Designing an antibody Fv against Immunity protein 8

A histidine, set in a loop between an aspartate and a phenylalanine, marked the site on Immunity protein 8 that this antibody Fv was modelled to bind. Every structure and every effect on binding described here came from computation, not experiment.

The target sequence was MKANLKALWSDHFLLEEFAPPENDNFSLWIELSIGVHDEEGADYFRVQICTPEWLCKHQWVPELMRHTLLVRKYDLDEIQKTIIDYIDQCEGDDWMEIAQKLSRVFAWEYEDYQA

The starting heavy (HC) and light (LC) variable domains were VH: DVQLQESGPSLVKPSQTLSLTCSVTGDFLTYEAWSWIRKFPGNRLEYMGYVSDDGYTRYNPSLKSRISITRDTSKNQYYLDLNSVTTEDTATYYCANFGAIYWGQGTLVTVSA VL: DIVLTQSPATLSVTPGNSVSLSCRASQSIIAGLHWYQQKSHESPRLLIKATRLIGSGIPSRFSGSGSGTDFTLSINSVETEDFGMYFCQQFYSSSVTFGGGTKLEIK

Predicted starting complex, target first:
Amino acid sequence: MKANLKALWSDHFLLEEFAPPENDNFSLWIELSIGVHDEEGADYFRVQICTPEWLCKHQWVPELMRHTLLVRKYDLDEIQKTIIDYIDQCEGDDWMEIAQKLSRVFAWEYEDYQA
Amino acid sequence: DVQLQESGPSLVKPSQTLSLTCSVTGDFLTYEAWSWIRKFPGNRLEYMGYVSDDGYTRYNPSLKSRISITRDTSKNQYYLDLNSVTTEDTATYYCANFGAIYWGQGTLVTVSA
Amino acid sequence: DIVLTQSPATLSVTPGNSVSLSCRASQSIIAGLHWYQQKSHESPRLLIKATRLIGSGIPSRFSGSGSGTDFTLSINSVETEDFGMYFCQQFYSSSVTFGGGTKLEIK
Repeated sequence: MKANLKALWSDHFLLEEFAPPENDNFSLWIELSIGVHDEEGADYFRVQICTPEWLCKHQWVPELMRHTLLVRKYDLDEIQKTIIDYIDQCEGDDWMEIAQKLSRVFAWEYEDYQA
Repeated sequence: DVQLQESGPSLVKPSQTLSLTCSVTGDFLTYEAWSWIRKFPGNRLEYMGYVSDDGYTRYNPSLKSRISITRDTSKNQYYLDLNSVTTEDTATYYCANFGAIYWGQGTLVTVSA
Repeated sequence: DIVLTQSPATLSVTPGNSVSLSCRASQSIIAGLHWYQQKSHESPRLLIKATRLIGSGIPSRFSGSGSGTDFTLSINSVETEDFGMYFCQQFYSSSVTFGGGTKLEIK
């Protein structure tokens, strides 16, 4: 069973039009819709996209880094490819197994769910 | 928490320019794009367009060259100018963020001689 | 552009009953459909974000579902404060459009 990226967006601006004033100094969260390949259902995930310069200016105390993709510049095609490449590695017997693998990297909407 | 408040005239004459201001306060993302939305009599909603943090704009094609959305980052204010208004522009005007998660209270603008 | 068709235009319901409101898109929408409630003399209020994510402070009797072109807002056990207008909105890519609305009124 394989997954694929269904959608990638932000509620705050159009990702294709994002133009940070400093191409090496930004941070944003993006929303991901990921579901089983060839099925219409999807779960929601989030990931922070940021640059090393942004971290240097804003991360002054020790902090465990989770659900973060580091980039040197804003390049939506490269970001999307990196996300898709990881999704393609997350195979499993059912969706729960796949989603747990995805949640190692992306912030899954059910990340702390316990049955 | 984000708060938006529209301000401007409630009555505008035909052929004049409708000018409104949206003031934004509270916690919001640095790169937020801000939009204008209007509701006509009869409850139809229309997304008019938005302005990004860097000044890029995108407008509803139905409004074409009549509309201008601008910003003043130092005041956290965003502006709507709608030129050459007619009575068909009578509506309640809302400012909202790009994703329409946050809405202002709305201001009714009547276009009448 | 994506056209959103809401049905019915008006829905009369007795409080305590459950209802479903329909929004149909002219093209497939994967994750950008939102639902809003607007009561008389109030601003639209986000109910459901991205098809099924319940908005902040929204009662659990509201739920959203659907995929592709067919989307549904469900209200389980309608309460008197639920009467008003309901709009769907697609918000994906460079196109932003609203449905024509469904009026929910007391039977």

Residues were numbered sequentially along each chain, not by an antibody convention. Those labelled HC or LC belonged to the binder. Each trial was built on and compared with the best design so far, called the reference.

Trial 1 combined HC F98→V and HC G99→N in CDR-H3. The phenylalanine had rested against target H12, F13 and L14, while the glycine made a backbone hydrogen bond with target D11. The variant was predicted to bind far worse than the reference. It could not be placed reliably on the target, so the cause remained open, although valine would cover much less of this loop than an aromatic ring.

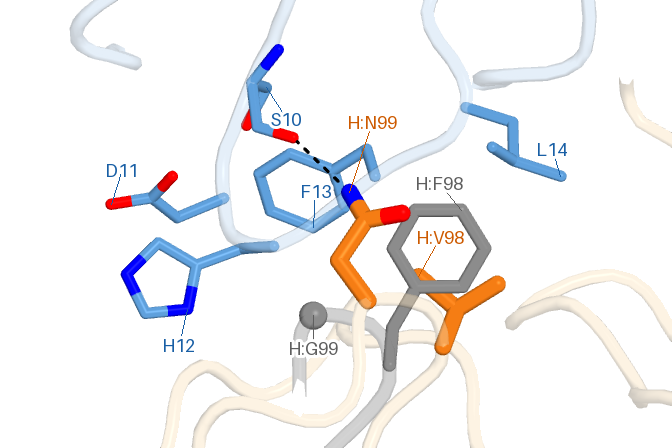
HC F98→V and HC G99→N near target D11, H12, F13 and L14, with old side chains gray, new ones orange and target residues blue. In every panel, a dashed line is a polar contact in that particular model; the description keeps to bonds found in a majority of the models.

Trial 2 made the single substitution HC E32→Q in CDR-H1, where the glutamate lay against target H12 and hydrogen-bonded to it. The modelled grip loosened. No dependable structure emerged, and contacts could not explain why removing the charge was unfavorable here.

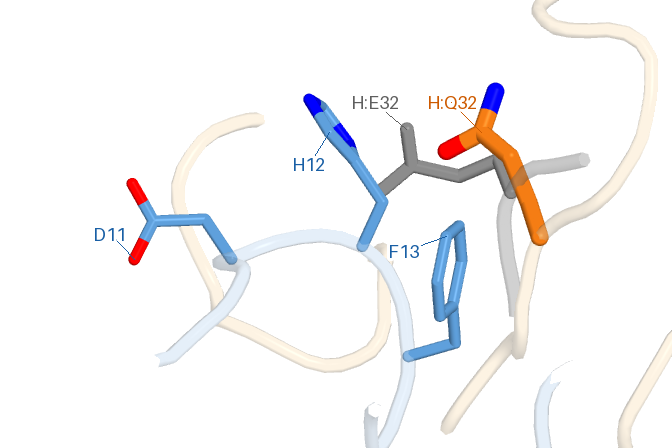
HC E32→Q beside target D11, H12 and F13.

Trial 3 paired HC Y31→L with LC A31→L, in the first CDR of each chain. The tyrosine had met target F13 and F18, and the alanine target W9. With both applied, contact with the target was expected to weaken sharply. The binding position became uncertain. Losing an aromatic partner for the phenylalanines was one possible cause, but the substitutions could not be separated.

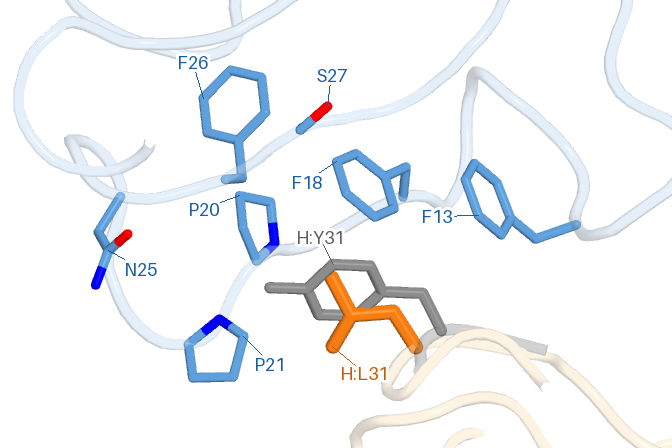
HC Y31→L near target F13, F18 and P21.

Trial 4 introduced HC A33→S in CDR-H1 and HC S52→N in CDR-H2. The alanine had touched target F13 and shared a backbone hydrogen bond with target H12, whereas the serine had no consistent partner. The variant was expected to surpass the reference by a wide margin, and it became the new reference. HC S33 kept the alanine's contacts, HC N52 hydrogen-bonded to target E17, and LC F91 gained contact with target W9. The longer amide plausibly reached a carboxylate that serine could not, though neither substitution was tested alone.

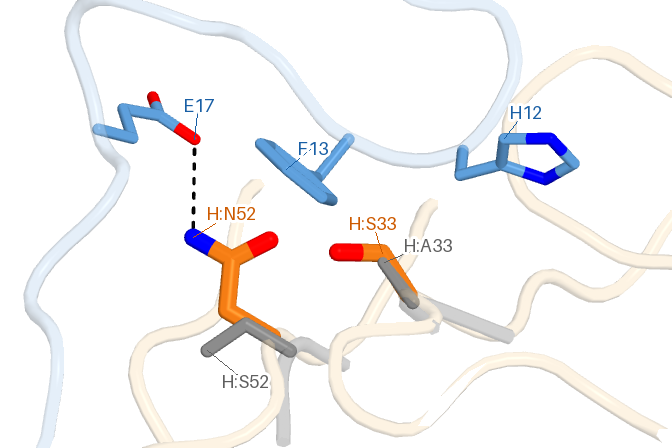
HC A33→S and HC S52→N with target H12, F13 and E17.

Trial 5 tested HC S33→K with LC F91→L. The serine had adjoined target H12 and F13, and the CDR-L3 phenylalanine target W9 and D11. Predicted affinity fell far below that of the reference. The model settled on no clear arrangement. A lysine may have been too long for a position where the two backbones met, but the lost ring could also have contributed.

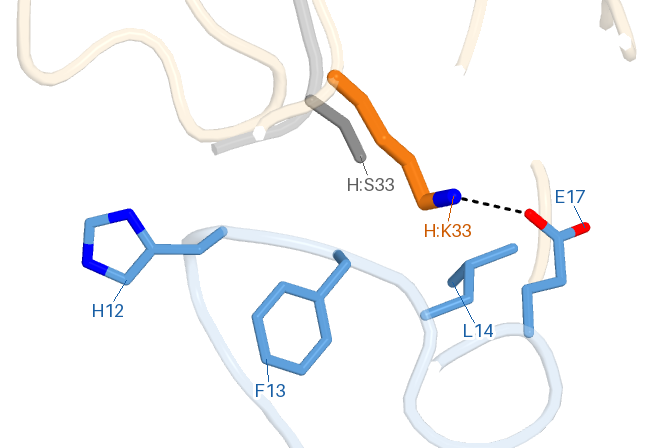
HC S33→K near target H12, F13, L14 and E17.

Trial 6 made HC I101→L, altering a CDR-H3 residue that leaned on target D11. According to the prediction, the variant bound about as well as the reference, which was retained. Leucine made the same contact, suggesting that side-chain branching mattered little here.

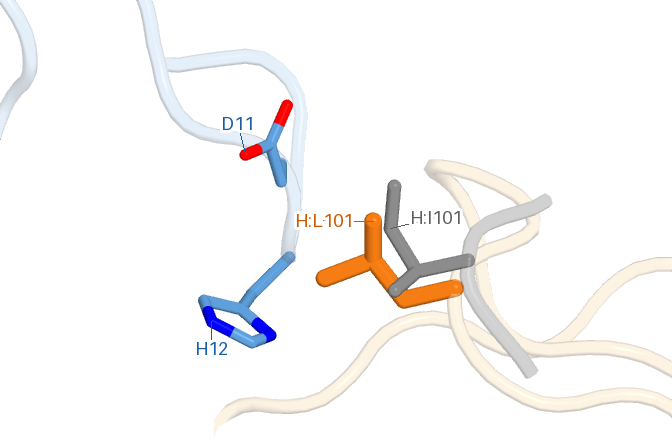
HC I101→L beside target D11 and H12.

Trial 7 combined HC R58→Y and HC F98→M. The CDR-H2 arginine had formed a salt bridge with target E17, and the phenylalanine had covered target H12, F13 and L14. The computed grip loosened greatly, and no trustworthy complex was obtained. Tyrosine could not supply the positive charge, nor methionine the flat ring, and either loss might have been responsible.

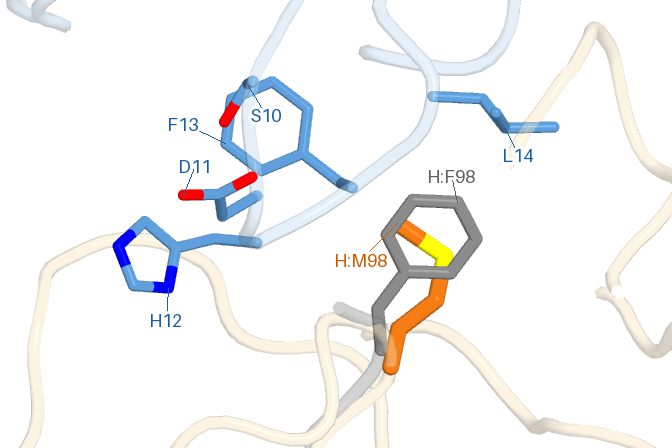
HC F98→M near target H12, F13 and L14.

Trial 8 joined HC I101→T to LC A31→R, at positions touching target D11 and W9, respectively. Binding was expected to persist essentially unchanged, and neither substitution was kept. The threonine lost steady contact, while the arginine lay against target W9 and LC A50 and LC F91 left that ring. Gains and losses may have cancelled, or these contacts may have counted for little.

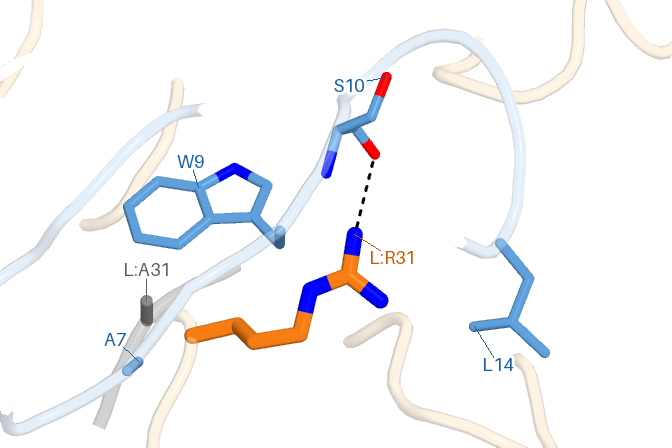
LC A31→R near target A7, W9 and L14.

Trial 9 applied HC E32→Q with LC R52→S. The glutamate had bonded to target H12. The CDR-L2 arginine had formed salt bridges with target D43 and E109, hydrogen-bonded to target Y110 and the A42 backbone, and rested on target Y44. The variant was expected to fall short of the reference. Glutamine preserved the histidine contacts and HC Y31 reached target A19, but serine offered only a hydrogen bond to target Y44. Losing the arginine's network was a likely cost, although the glutamine had also been unfavorable in trial 2.

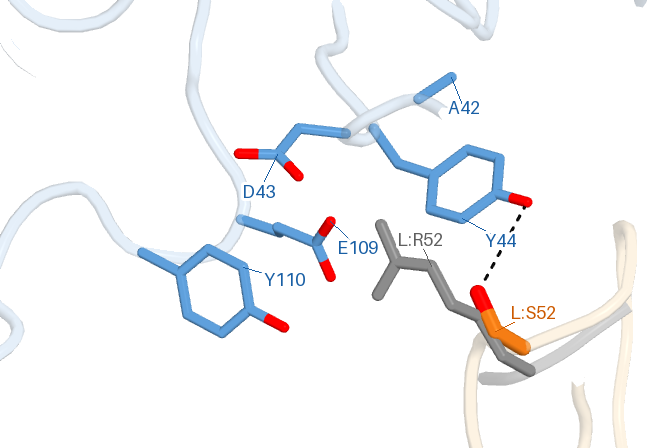
LC R52→S with target A42, D43, Y44, E109 and Y110.

Trial 10 paired HC N52→A, at the hydrogen bond to target E17, with LC F91→L, next to target W9 and D11. Predicted affinity decreased relative to the reference. Alanine had no stable partner, and leucine merely grazed target D11. New links from LC H34 to target D11 and from LC K49 to target E31 apparently did not make up for the missing amide and ring.

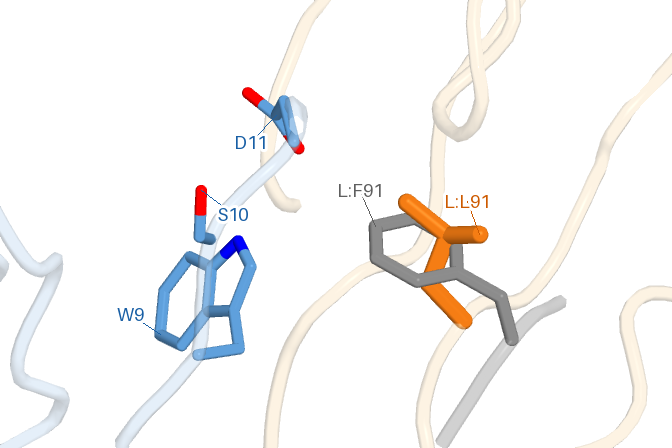
LC F91→L beside target W9, S10 and D11.

Trial 11 tested HC Y31→M and LC F91→E, replacing the rings that met target F13 and F18 and target W9 and D11, respectively. The prediction had this variant binding worse than the reference. Methionine touched target F18 and P21 but not F13, and the glutamate sat close to target D11, where like charges would repel. LC A50 also left target W9. Either substitution could have outweighed the contacts gained with target E31, Y44 and E109.

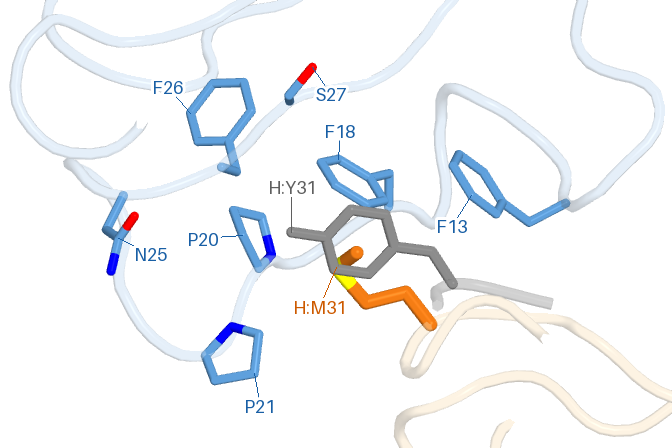
HC Y31→M near target F13, F18 and P21.

Trial 12 combined HC E32→Q, at the contact with target H12, and LC G32→K, at a CDR-L1 position with no regular partner. The modelled grip tightened, and this variant became the reference. Glutamine kept the histidine hydrogen bond, and lysine lay against target W9. HC Y31 and HC D54 reached target A19, while LC R52 lost its salt bridge to target D43 and LC S67 drew back from target E40. A long, cationic side chain suits a tryptophan ring, and the glutamine's earlier trials had been unfavorable, so lysine was the likelier contributor, though it was never isolated.

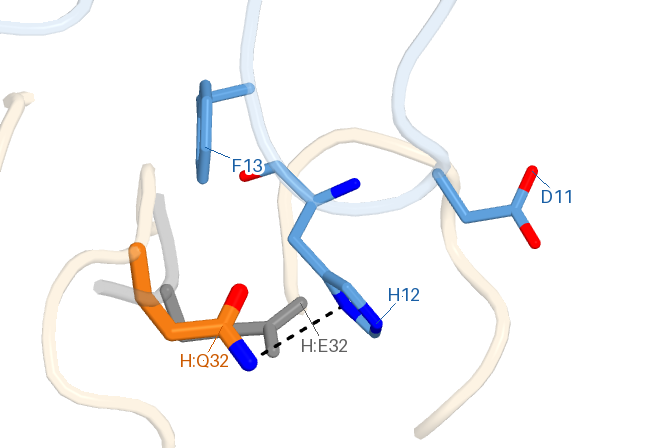
HC E32→Q with target D11, H12 and F13.

Trial 13 introduced HC Y50→V and LC R52→F. The CDR-H2 tyrosine had hydrogen-bonded to target E17, and the arginine had engaged target A42, Y44, E109 and Y110. Contact with the target was predicted to weaken. Valine no longer reached the target, and phenylalanine lay instead against target K6, E40, G41 and A42. Contacts with target A7 and A19 disappeared as others formed with W9 and E40. The altered fit probably compensated poorly for the lost polar bonds to acidic residues.

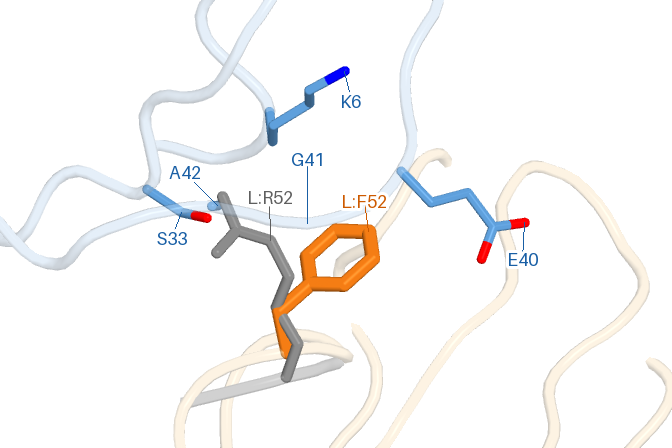
LC R52→F near target K6, E40, G41 and A42, with the old binder superimposed on the new pose.

Trial 14 paired HC I101→L, against target D11, with LC L53→S, against target Y44 from CDR-L2. The variant was expected roughly to equal the reference and was not adopted. The new leucine maintained its contact, while serine only brushed the tyrosine. Since HC I101→L alone had been neutral, the bulk of LC L53 appeared dispensable.

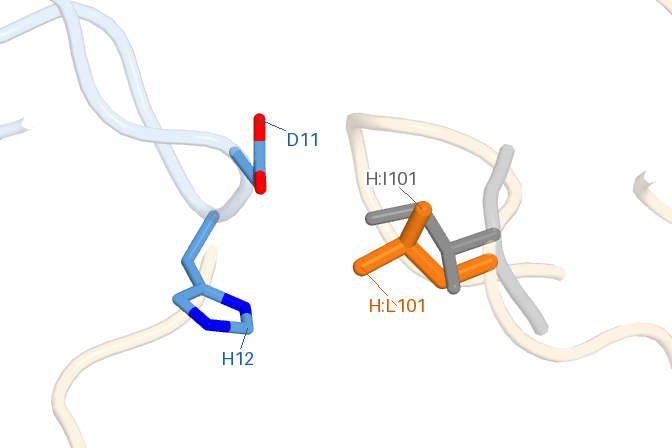
HC I101→L next to target D11 and H12.

Trial 15 made HC L29→I and HC G99→L. The CDR-H1 leucine had touched target H12, and the glycine had bonded to the target D11 backbone. Computed affinity dropped below that of the reference. Isoleucine lost the histidine, and the new leucine rested on target D11 without the hydrogen bond. Contacts with target A7, F13 and A19 were lost, despite added bonds to L8 and D43. A side chain replacing glycine may have shifted the loop, which would also fit trial 1, but both trials carried a second substitution.

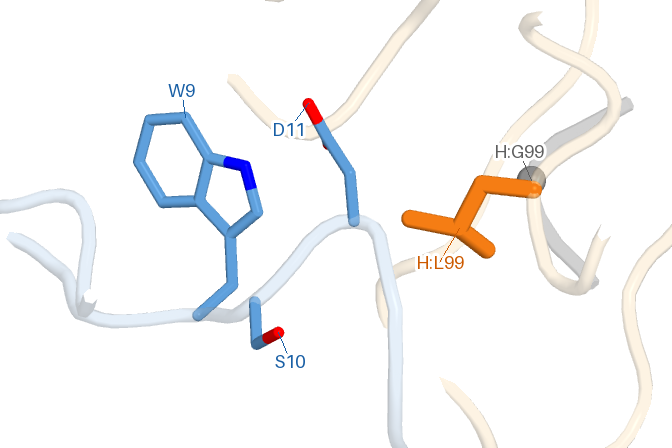
HC G99→L beside target W9, S10 and D11.

Trial 16 tested LC A31→V alone, where the alanine now only skimmed target Y44. The variant was predicted to bind better than the reference and replaced it. Valine touched both target W9 and Y44, and LC K32 hydrogen-bonded to the target L8 backbone. The hydrogen bonds from HC G99 to target D11 and from LC R52 to target Y110 were lost. A compact hydrophobic group probably filled the space by the two rings well; the longer leucine and arginine had brought no gain, though both were tested with other substitutions.

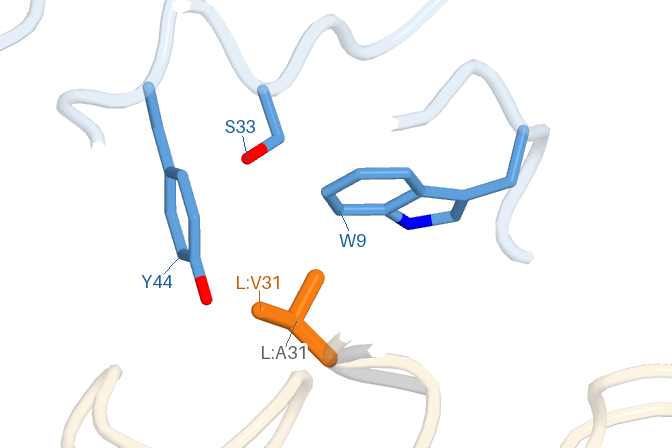
LC A31→V with target W9, S33 and Y44.

Trial 17 made LC T51→A in CDR-L2, at a position in marginal contact with target Y44. The predicted grip neither tightened nor loosened appreciably, and the reference stood. Alanine remained just as peripheral, suggesting that the hydroxyl contributed little. LC K49 moved against target D11, while HC L29 left target H12.

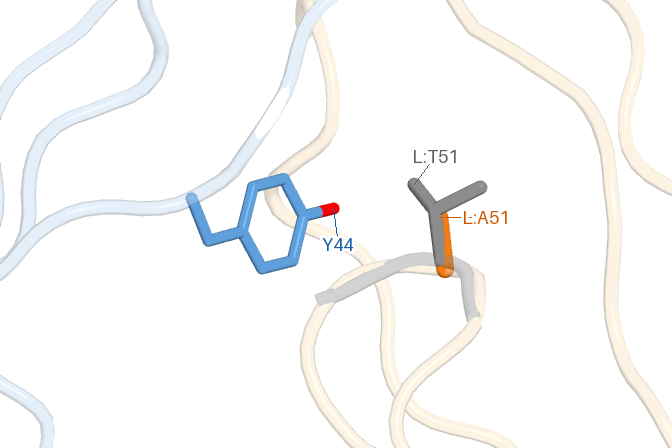
LC T51→A beside target Y44.

The best design was that of trial 16, carrying HC E32→Q, HC A33→S, HC S52→N, LC A31→V and LC G32→K. It had a confidently modelled interface and was predicted to bind far better than the starting Fv.

Its sequences were VH: DVQLQESGPSLVKPSQTLSLTCSVTGDFLTYQSWSWIRKFPGNRLEYMGYVNDDGYTRYNPSLKSRISITRDTSKNQYYLDLNSVTTEDTATYYCANFGAIYWGQGTLVTVSA VL: DIVLTQSPATLSVTPGNSVSLSCRASQSIIVKLHWYQQKSHESPRLLIKATRLIGSGIPSRFSGSGSGTDFTLSINSVETEDFGMYFCQQFYSSSVTFGGGTKLEIK

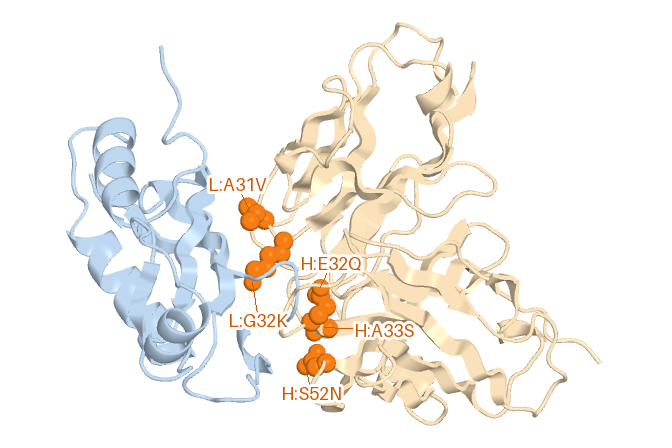
The whole final complex, with the target pale blue, the binder pale orange and side chains that differ from the start shown as orange spheres.

Taken together, the predictions favored aromatic side chains at HC Y31 and HC F98 against the target loop around H12 and F13, with a hydrogen-bonding residue at HC 32 and small ones at HC 33 and HC 99. For target E17 they favored hydrogen-bond donors and positive charge, supplied by HC Y50, HC N52 and HC R58. Around target W9 and Y44 they favored a compact hydrophobe at LC 31, lysine at LC 32 and a ring at LC 91, with LC R52 reaching toward target E109. HC 101, LC 51 and LC 53 tolerated the changes tried. The predictions argued against removing the aromatic rings or arginines, adding bulk where the backbones met, or placing an acid beside target D11. Because most substitutions came in pairs, these preferences were firmer for groups of residues than for any single position.